# A nanobody interface with ferrous iron transport protein A

The starting design was a 123-residue nanobody (VHH) modelled against ferrous iron transport protein A from Actinomycetes. Its binding loops, CDR1, CDR2 and CDR3, lay across a surface where target helices meet strands. All structures and effects on binding described here came from a structure prediction model, and none from a laboratory experiment.

Target sequence: MVVLRDCPPGADMTLRAVVAGGRERLRLVELGFVPGARIRVVGRHGASGLVVAVEDTRVALNARTGAALVVEPRP

Starting nanobody sequence: QVQLVESGGGLVQAGGSLRLSCTASGRTFIISGIAWFRQAPGKERDRVSAIYTAKGRTWYHDSVKGRFTISRDNAKNTVYLQMNSLKPEDTAVYYCAAATDVLADEPEDYDYWGQGTQVTVSS

Co-folded model of the target and the binder:
């Protein structure tokens, strides 16, 4: 298992855990970041930022937020 | 990179209205949210309102709720701040700022800033 921050563009992942405080976790859950969700890495921005697709929503993440999302490859 | 350009500032009488515009260019697909901040002389830069690209969520500081409305025109990559019922206390330089993270909240979470536009509300 890895954190989403470290996944390359094109990666197709399943979310395992959200390692964030209560308020941040709730905001991520509202956007579809729940255990079992499919996350596809669309691209990167800056040194360590990501743009990902979750449900039908594209969202940008910085390195800190991407490190809070524990993922595994989809079968 | 992202560039932000503000416009629409000026001098207005108390009770009047102004609409600020913030146009984004460059790699705009990396923007998760745009916020308006304001800074009066000798004061810290405070967040006034924000709009997020995901789900179209908005946020307003309590001091402007019911008076200010933030909106987005995606076709123009432009965010607007409609400011109604203006008070002398709203006098400040207004800045738009863009975040590249869905959890952006504090000024240090915003990676790109415009140069600011002056809003002056006279009695």
């Amino acid at each position: 298992m890895v954190v989403l921050r470290d996944c390359p563009p094109g990666a197709d992942m399943t979310l395992r855990a959200v390692v964030a405080g209560g308020r941040e976790r709730l905001r991520l859950v509202e956007l579809g970041f729940v255990p079992g969700a499919r996350i596809r890495v669309v691209g990167r921005h800056g040194a360590s930022g990501l743009v990902v697709a979750v449900e039908d929503t594209r969202v940008a993440l910085n390195a800190r937020t991407g490190a809070a999302l524990v993922v595994e490859p989809r079968p | 990179q992202v560039q932000l350009v503000e416009s629409g500032g000026g001098l207005v009488q108390a009770g009047g209205s102004l609409r600020l515009s913030c146009t984004a260019s460059g790699r705009t697909f990396i923007i998760s949210g745009i916020a308006w901040f304001r800074q009066a002389p000798g004061k810290e830069r405070d967040r006034v309102s924000a709009i997020y690209t995901a789900k179209g969520r908005t946020w307003y500081h309590d001091s402007v709720k019911g008076r200010f409305t933030i909106s987005r025109d995606n076709a123009k990559n432009t965010v607007y701040l409609q400011m109604n019922s203006l008070k002398p206390e709203d006098t400040a330089v207004y800045y738009c700022a863009a975040a590249t993270d869905v959890l952006a909240d504090e000024p240090e979470d915003y990676d790109y800033w415009g140069q600011g536009t002056q809003v002056t509300v006279s009695s």

Residues are numbered sequentially along each chain, not by an antibody scheme, and all mutations were in the binder. CDR1 rested on the strands at target H45, V51 and A60, while CDR2 met the end of a helix at target E30 and L31. CDR3 spanned both regions: binder V102 paired its backbone with that of target A60, and binder L103 lay against target E24, R27, L28 and T65.

## The CDR3 aspartate and the flanking loops

The first variant, D101A, replaced a CDR3 aspartate that lay against target L61 and N62 and hydrogen-bonded to T65 and the N62 backbone. It was a poorer predicted binder than the starting design. The model could not place it reliably, plausibly because alanine lacks the carboxylate needed to accept those hydrogen bonds.

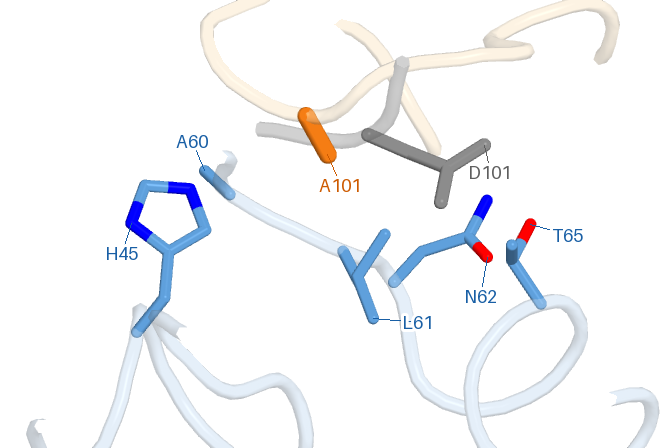
D101A near target L61, N62 and T65, with the old side chain in gray, the new one in orange and target residues in blue. Throughout, dashed lines are the polar contacts of just the one model drawn; the text counts only contacts that most of the models share.

In CDR2, K55R exchanged a lysine resting on target L31 for arginine. Predicted binding was essentially unchanged, and the starting design was retained. The arginine kept that contact and added a hydrogen bond to the target E30 backbone and a salt bridge with target E55, so added contacts alone did not ensure a gain.

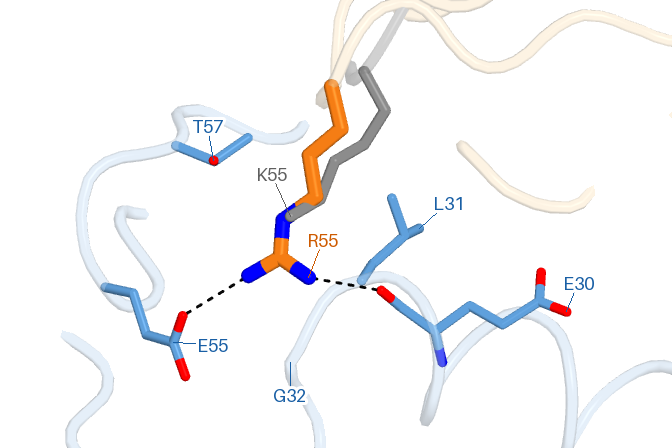
K55R beside target E30, L31, G32 and E55.

F29I and D101P together altered the CDR1 phenylalanine touching target V51 and the aspartate bonded to target N62 and T65. The modelled interface deteriorated, and no dependable binding arrangement emerged. Proline removes the carboxylate and constrains the backbone, although its effect could not be separated from that of F29I.

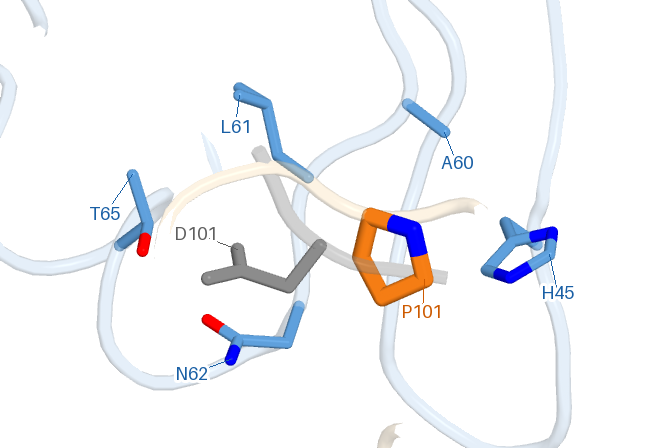
D101P with target H45, L61, N62 and T65.

The same positions, facing target V51 and the N62 region, were then changed by F29E and D101L. This variant was far less likely to bind, by the model, which found no settled position for it. Both a charge beside a hydrophobic valine and a nonpolar group at a hydrogen-bonding site may have contributed.

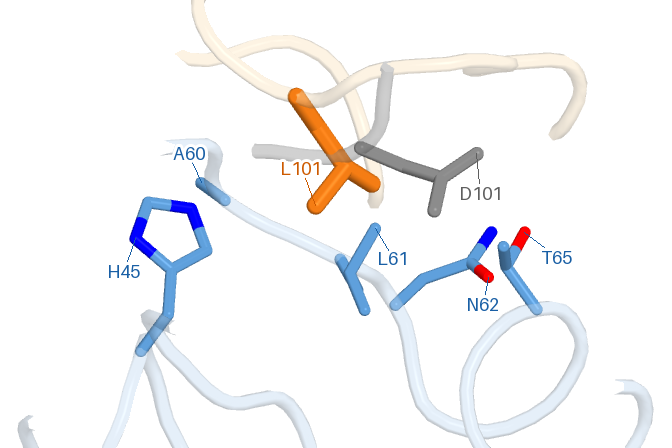
D101L with target H45, L61, N62 and T65.

On its own, F29L replaced the ring on target V51 with a smaller hydrophobic side chain. The variant was about as likely to bind as the starting design, by the model, and was not adopted. The leucine made no persistent target contact, suggesting that this packing was dispensable.

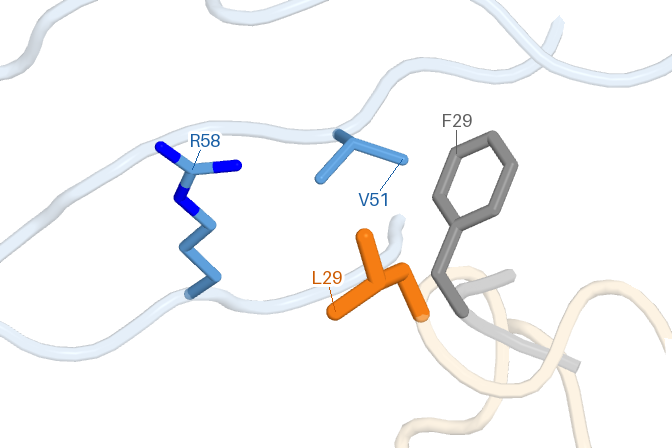
F29L near target V51 and R58.

## Around the strand face

I30N and T100I changed the CDR1 and CDR3 residues lying against target H45, to which T100 also made a hydrogen bond through its backbone. The pair was expected to hurt binding severely. With no trustworthy complex to inspect, the cause was uncertain; a polar residue at binder position 30 or extra bulk at 100 might have disturbed the fit around the histidine.

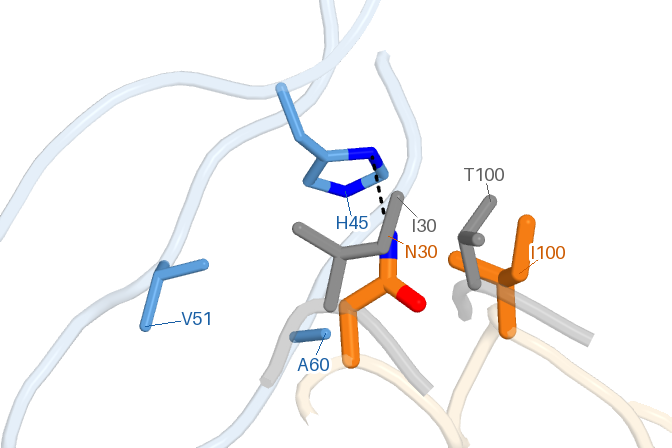
I30N and T100I around target H45, V51 and A60.

Next came I31L in CDR1 and T53W in CDR2, at positions with no steady hold on the target. The modelled interface improved greatly, and this variant became the best design so far. Binder L31 only grazed target A60, and W53 made no lasting contact. Binder S32 also lost its hydrogen bond to target A60, and V102 its packing on target L61. The contacts did not explain the gain, which might reflect an effect of either mutation on loop shape.

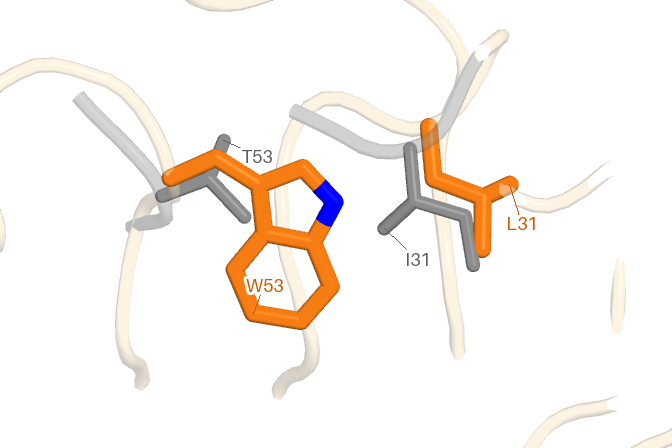
T53W and I31L, with no target residue near enough to be drawn.

On that background, L31K put lysine in place of the binder leucine that brushed target A60. The result was a far poorer predicted binder that could not be docked with confidence. Since so little direct contact was at stake, the charge may have disrupted packing within the nanobody.

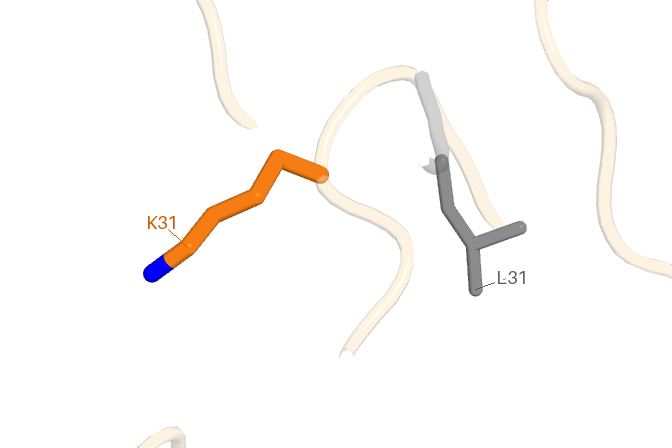
L31K laid onto the earlier design's pose, with no target residue within drawing range.

## The helix end and the adjoining strands

R57K shortened the CDR2 side chain that formed a salt bridge with target E30. It was expected to help binding and was carried forward with I31L and T53W. The lysine gave up the salt bridge and settled on target L31. Binder Y52 gained packing on that leucine and a hydrogen bond to target R27, and binder S32 regained its bond to target A60, although V102 lost a backbone hydrogen bond to target R27. The smaller cation may have let neighbouring residues sit better.

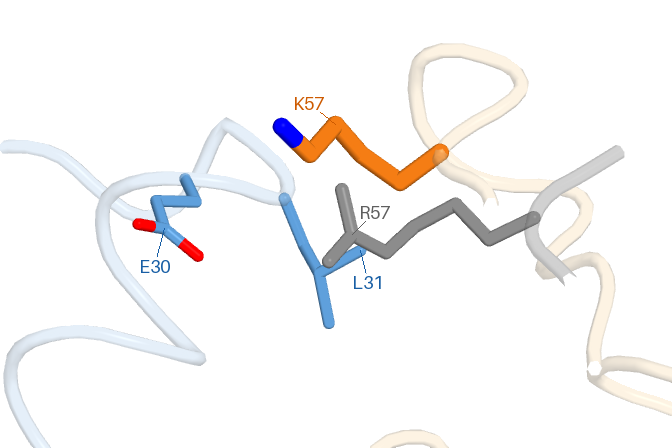
R57K beside target E30 and L31.

I30V trimmed the residue on target H45, while A54Y enlarged the one on target L31. Relative to the best design so far, the modelled interface deteriorated. The valine still met H45, and the tyrosine reached target L31, G32 and T57. However, binder Y52 lost its hydrogen bond, K55 and V102 lost some packing, and binder R47 approached the like-charged target R27. The larger ring may have shifted the nanobody, though neither mutation was tested alone.

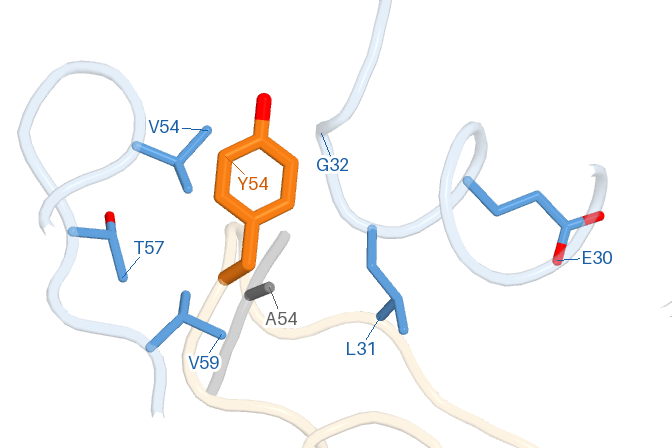
A54Y among target E30, L31, G32 and T57.

Within CDR1, I30S and S32N changed the isoleucine on target H45 and the serine bonded to the target A60 backbone. This variant was less likely to bind, by the model. Both contacts survived, the asparagine added packing on A60, and binder K57 gained a salt bridge with target E30. Yet binder Y52 and A54 lost their contacts with the helix, a cost that may have outweighed the gains.

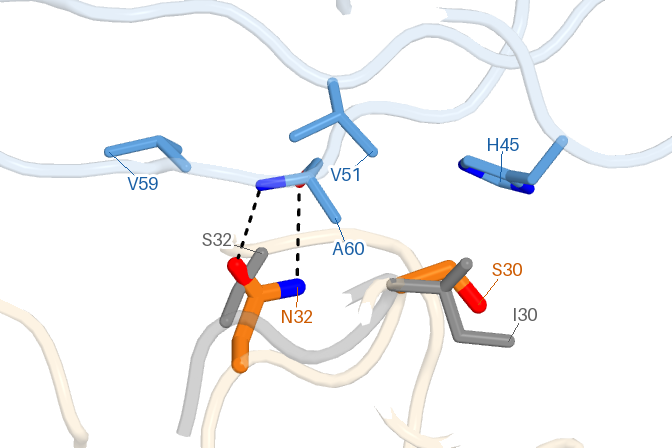
I30S and S32N facing target H45, V51, V59 and A60.

## Helix contacts and backbone hydrogen bonds

L103I and D105G altered the CDR3 leucine lying on target E24, R27, L28 and T65 and the aspartate that paired with target R27. Together they were expected to hurt greatly, and the model gave no reliable placement. Branching nearer the backbone could spoil the leucine's fit, while glycine removes a complementary charge and loosens the loop; either might have been responsible.

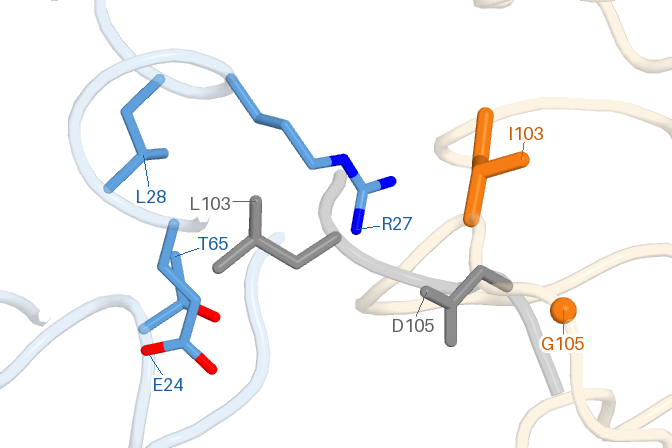
L103I and D105G laid onto the earlier design's pose, near target E24, R27, L28 and T65.

S32Y substituted an aromatic ring for the small serine bonded to the target A60 backbone. By the model, binding became much less likely. No convincing complex formed, probably because there was too little room for tyrosine so close to the strand.

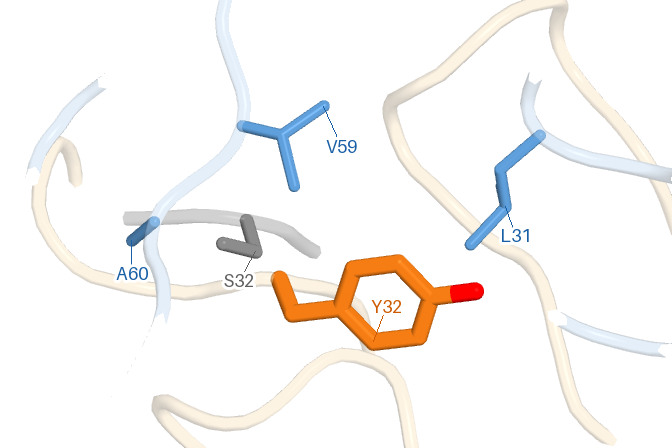
S32Y near target L31, V59 and A60.

K55R was then made in the design carrying I31L, T53W and R57K, where K55 touched target L31 and G32 and formed a salt bridge with target E55. The variant was a better predicted binder and became the best design so far. Arginine preserved those contacts, added packing on E55 and hydrogen-bonded to the target E30 backbone. The same bond had appeared earlier without benefit, so the value of arginine's longer reach seemed to depend on the surrounding residues.

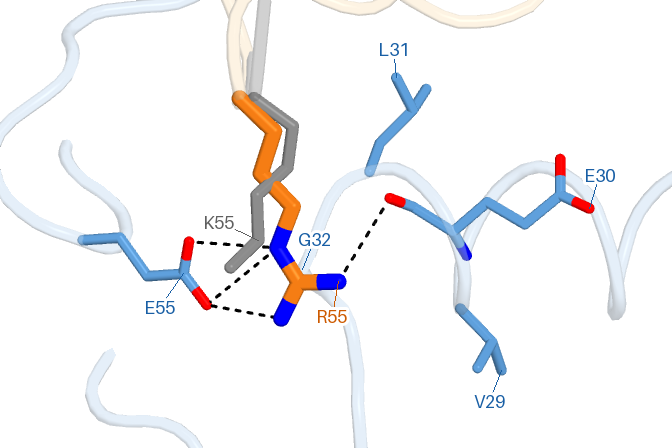
K55R alongside target V29, E30, L31, G32 and E55.

## The CDR2 flank and the centre of CDR3

L31Q and K57Y replaced the binder leucine that skimmed target R58, V59 and A60 and the lysine resting on target L31. The modelled interface deteriorated sharply. Both new residues kept those contacts, while binder A104 lost a backbone hydrogen bond to target R27. This hardly accounted for so large a decline; lost hydrophobicity at binder position 31 or lost charge at 57 might have mattered.

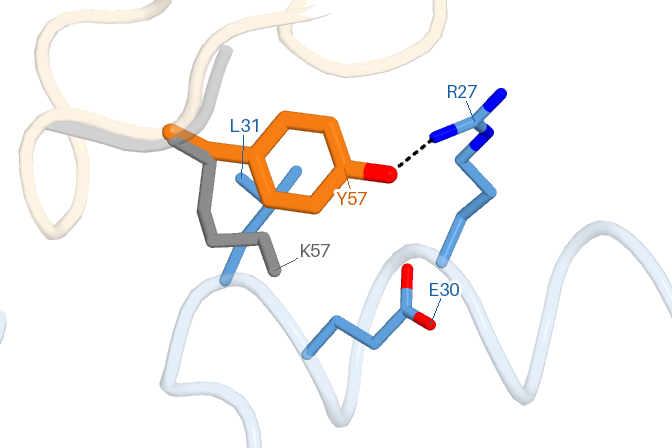
K57Y next to target R27, E30 and L31.

T100F enlarged the CDR3 threonine that lay against target H45. It produced a much poorer predicted binder. The ring touched target H45, G49, L50, V51, A60 and L61, but binder S32 lost its hydrogen bond, and binder Y52 and A54 came away from target L31. The added bulk probably levered the other loops out of position.

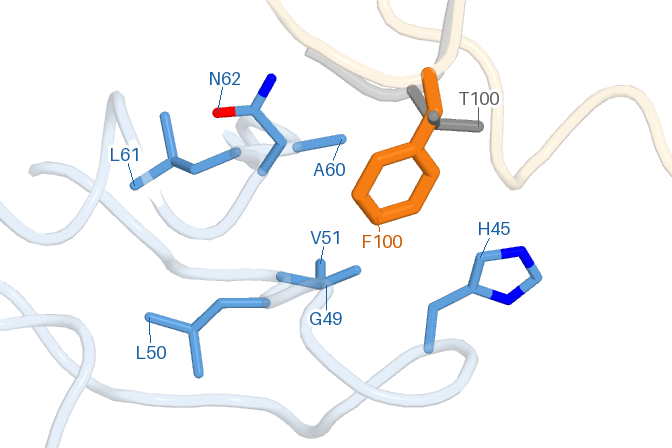
T100F among target H45, G49, L50, V51, A60 and L61.

Y52K replaced the tyrosine that hydrogen-bonded to target R27 and leaned on target L31. This mutation was expected to hurt substantially. The lysine placed a positive charge near that arginine, and binder S32, A54 and R55 each lost contact with a target partner. Repulsion, together with the loss of aromatic packing, was the likely cause.

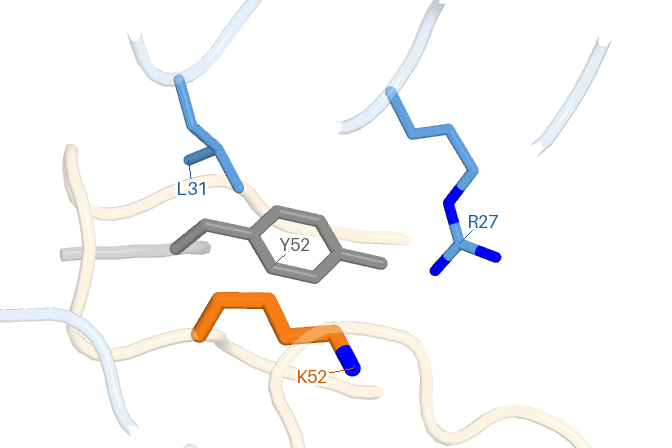
Y52K facing target R27 and L31.

K57E reversed the charge of the lysine on target L31. The variant was far less likely to bind, by the model. Its glutamate sat near target E30, while binder S32 lost its hydrogen bond and binder R55 and V102 lost some packing. Repulsion between the acids probably unsettled a site that had accommodated both arginine and lysine.

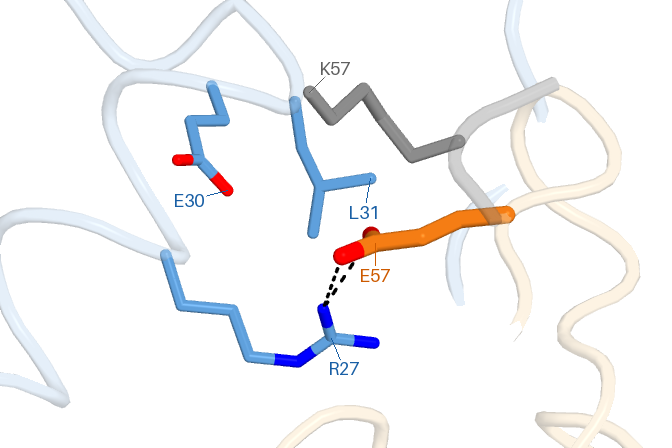
K57E near target R27, E30 and L31.

V102I and L103Y enlarged adjacent CDR3 residues. The valine had nestled among target L31, F33, V59 and L61 while pairing with the A60 backbone, and the leucine had covered target E24, R27 and L28. The modelled interface deteriorated markedly, leaving no well-defined complex. One or both side chains may have exceeded the space between helix and strand.

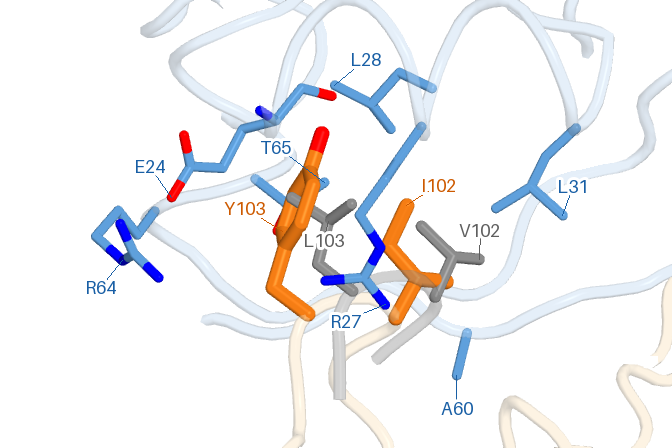
V102I and L103Y laid onto the earlier design's pose, near target E24, R27, L28, L31 and A60.

## The interface as a whole

The best design overall carried I31L, T53W, K55R and R57K. It was a far better predicted binder than the starting design, and its interface was modelled with confidence.

Final nanobody sequence: QVQLVESGGGLVQAGGSLRLSCTASGRTFILSGIAWFRQAPGKERDRVSAIYWARGKTWYHDSVKGRFTISRDNAKNTVYLQMNSLKPEDTAVYYCAAATDVLADEPEDYDYWGQGTQVTVSS

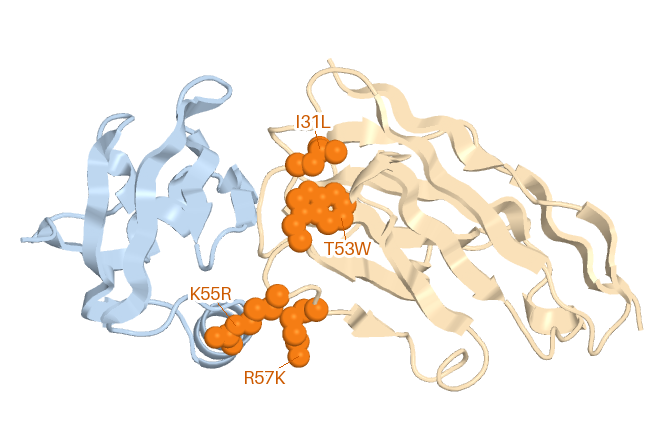
The final complex, with the target in pale blue, the binder in pale orange and side chains that differ from the start as orange spheres.

In CDR3, the predictions favored a compact T100 against target H45, an aspartate at 101 to bond with target N62 and T65, and aliphatic V102 and L103 between helix and strand. Binder D105 complemented target R23 and R27. The evidence for positions 102, 103 and 105 came only from contacts and paired mutations.

In CDR2, they favored tyrosine at 52 against target R27 and L31, probably a small residue at 54, and arginine at 55 and lysine at 57 near the acidic target E55 and E30. In CDR1, the preferred design kept isoleucine at 30 on target H45 and a small hydrogen-bonding serine at 32 beside target A60. Binder L31 and W53 were favored as a pair despite minimal target contact.

The predictions argued against large rings at binder positions 32 and 100, lysine at 31, removal of the carboxylate at 101, and like charges facing target R27 or E30. Extra contacts at one position were not expected to help when they came at the expense of CDR2's hold on the helix.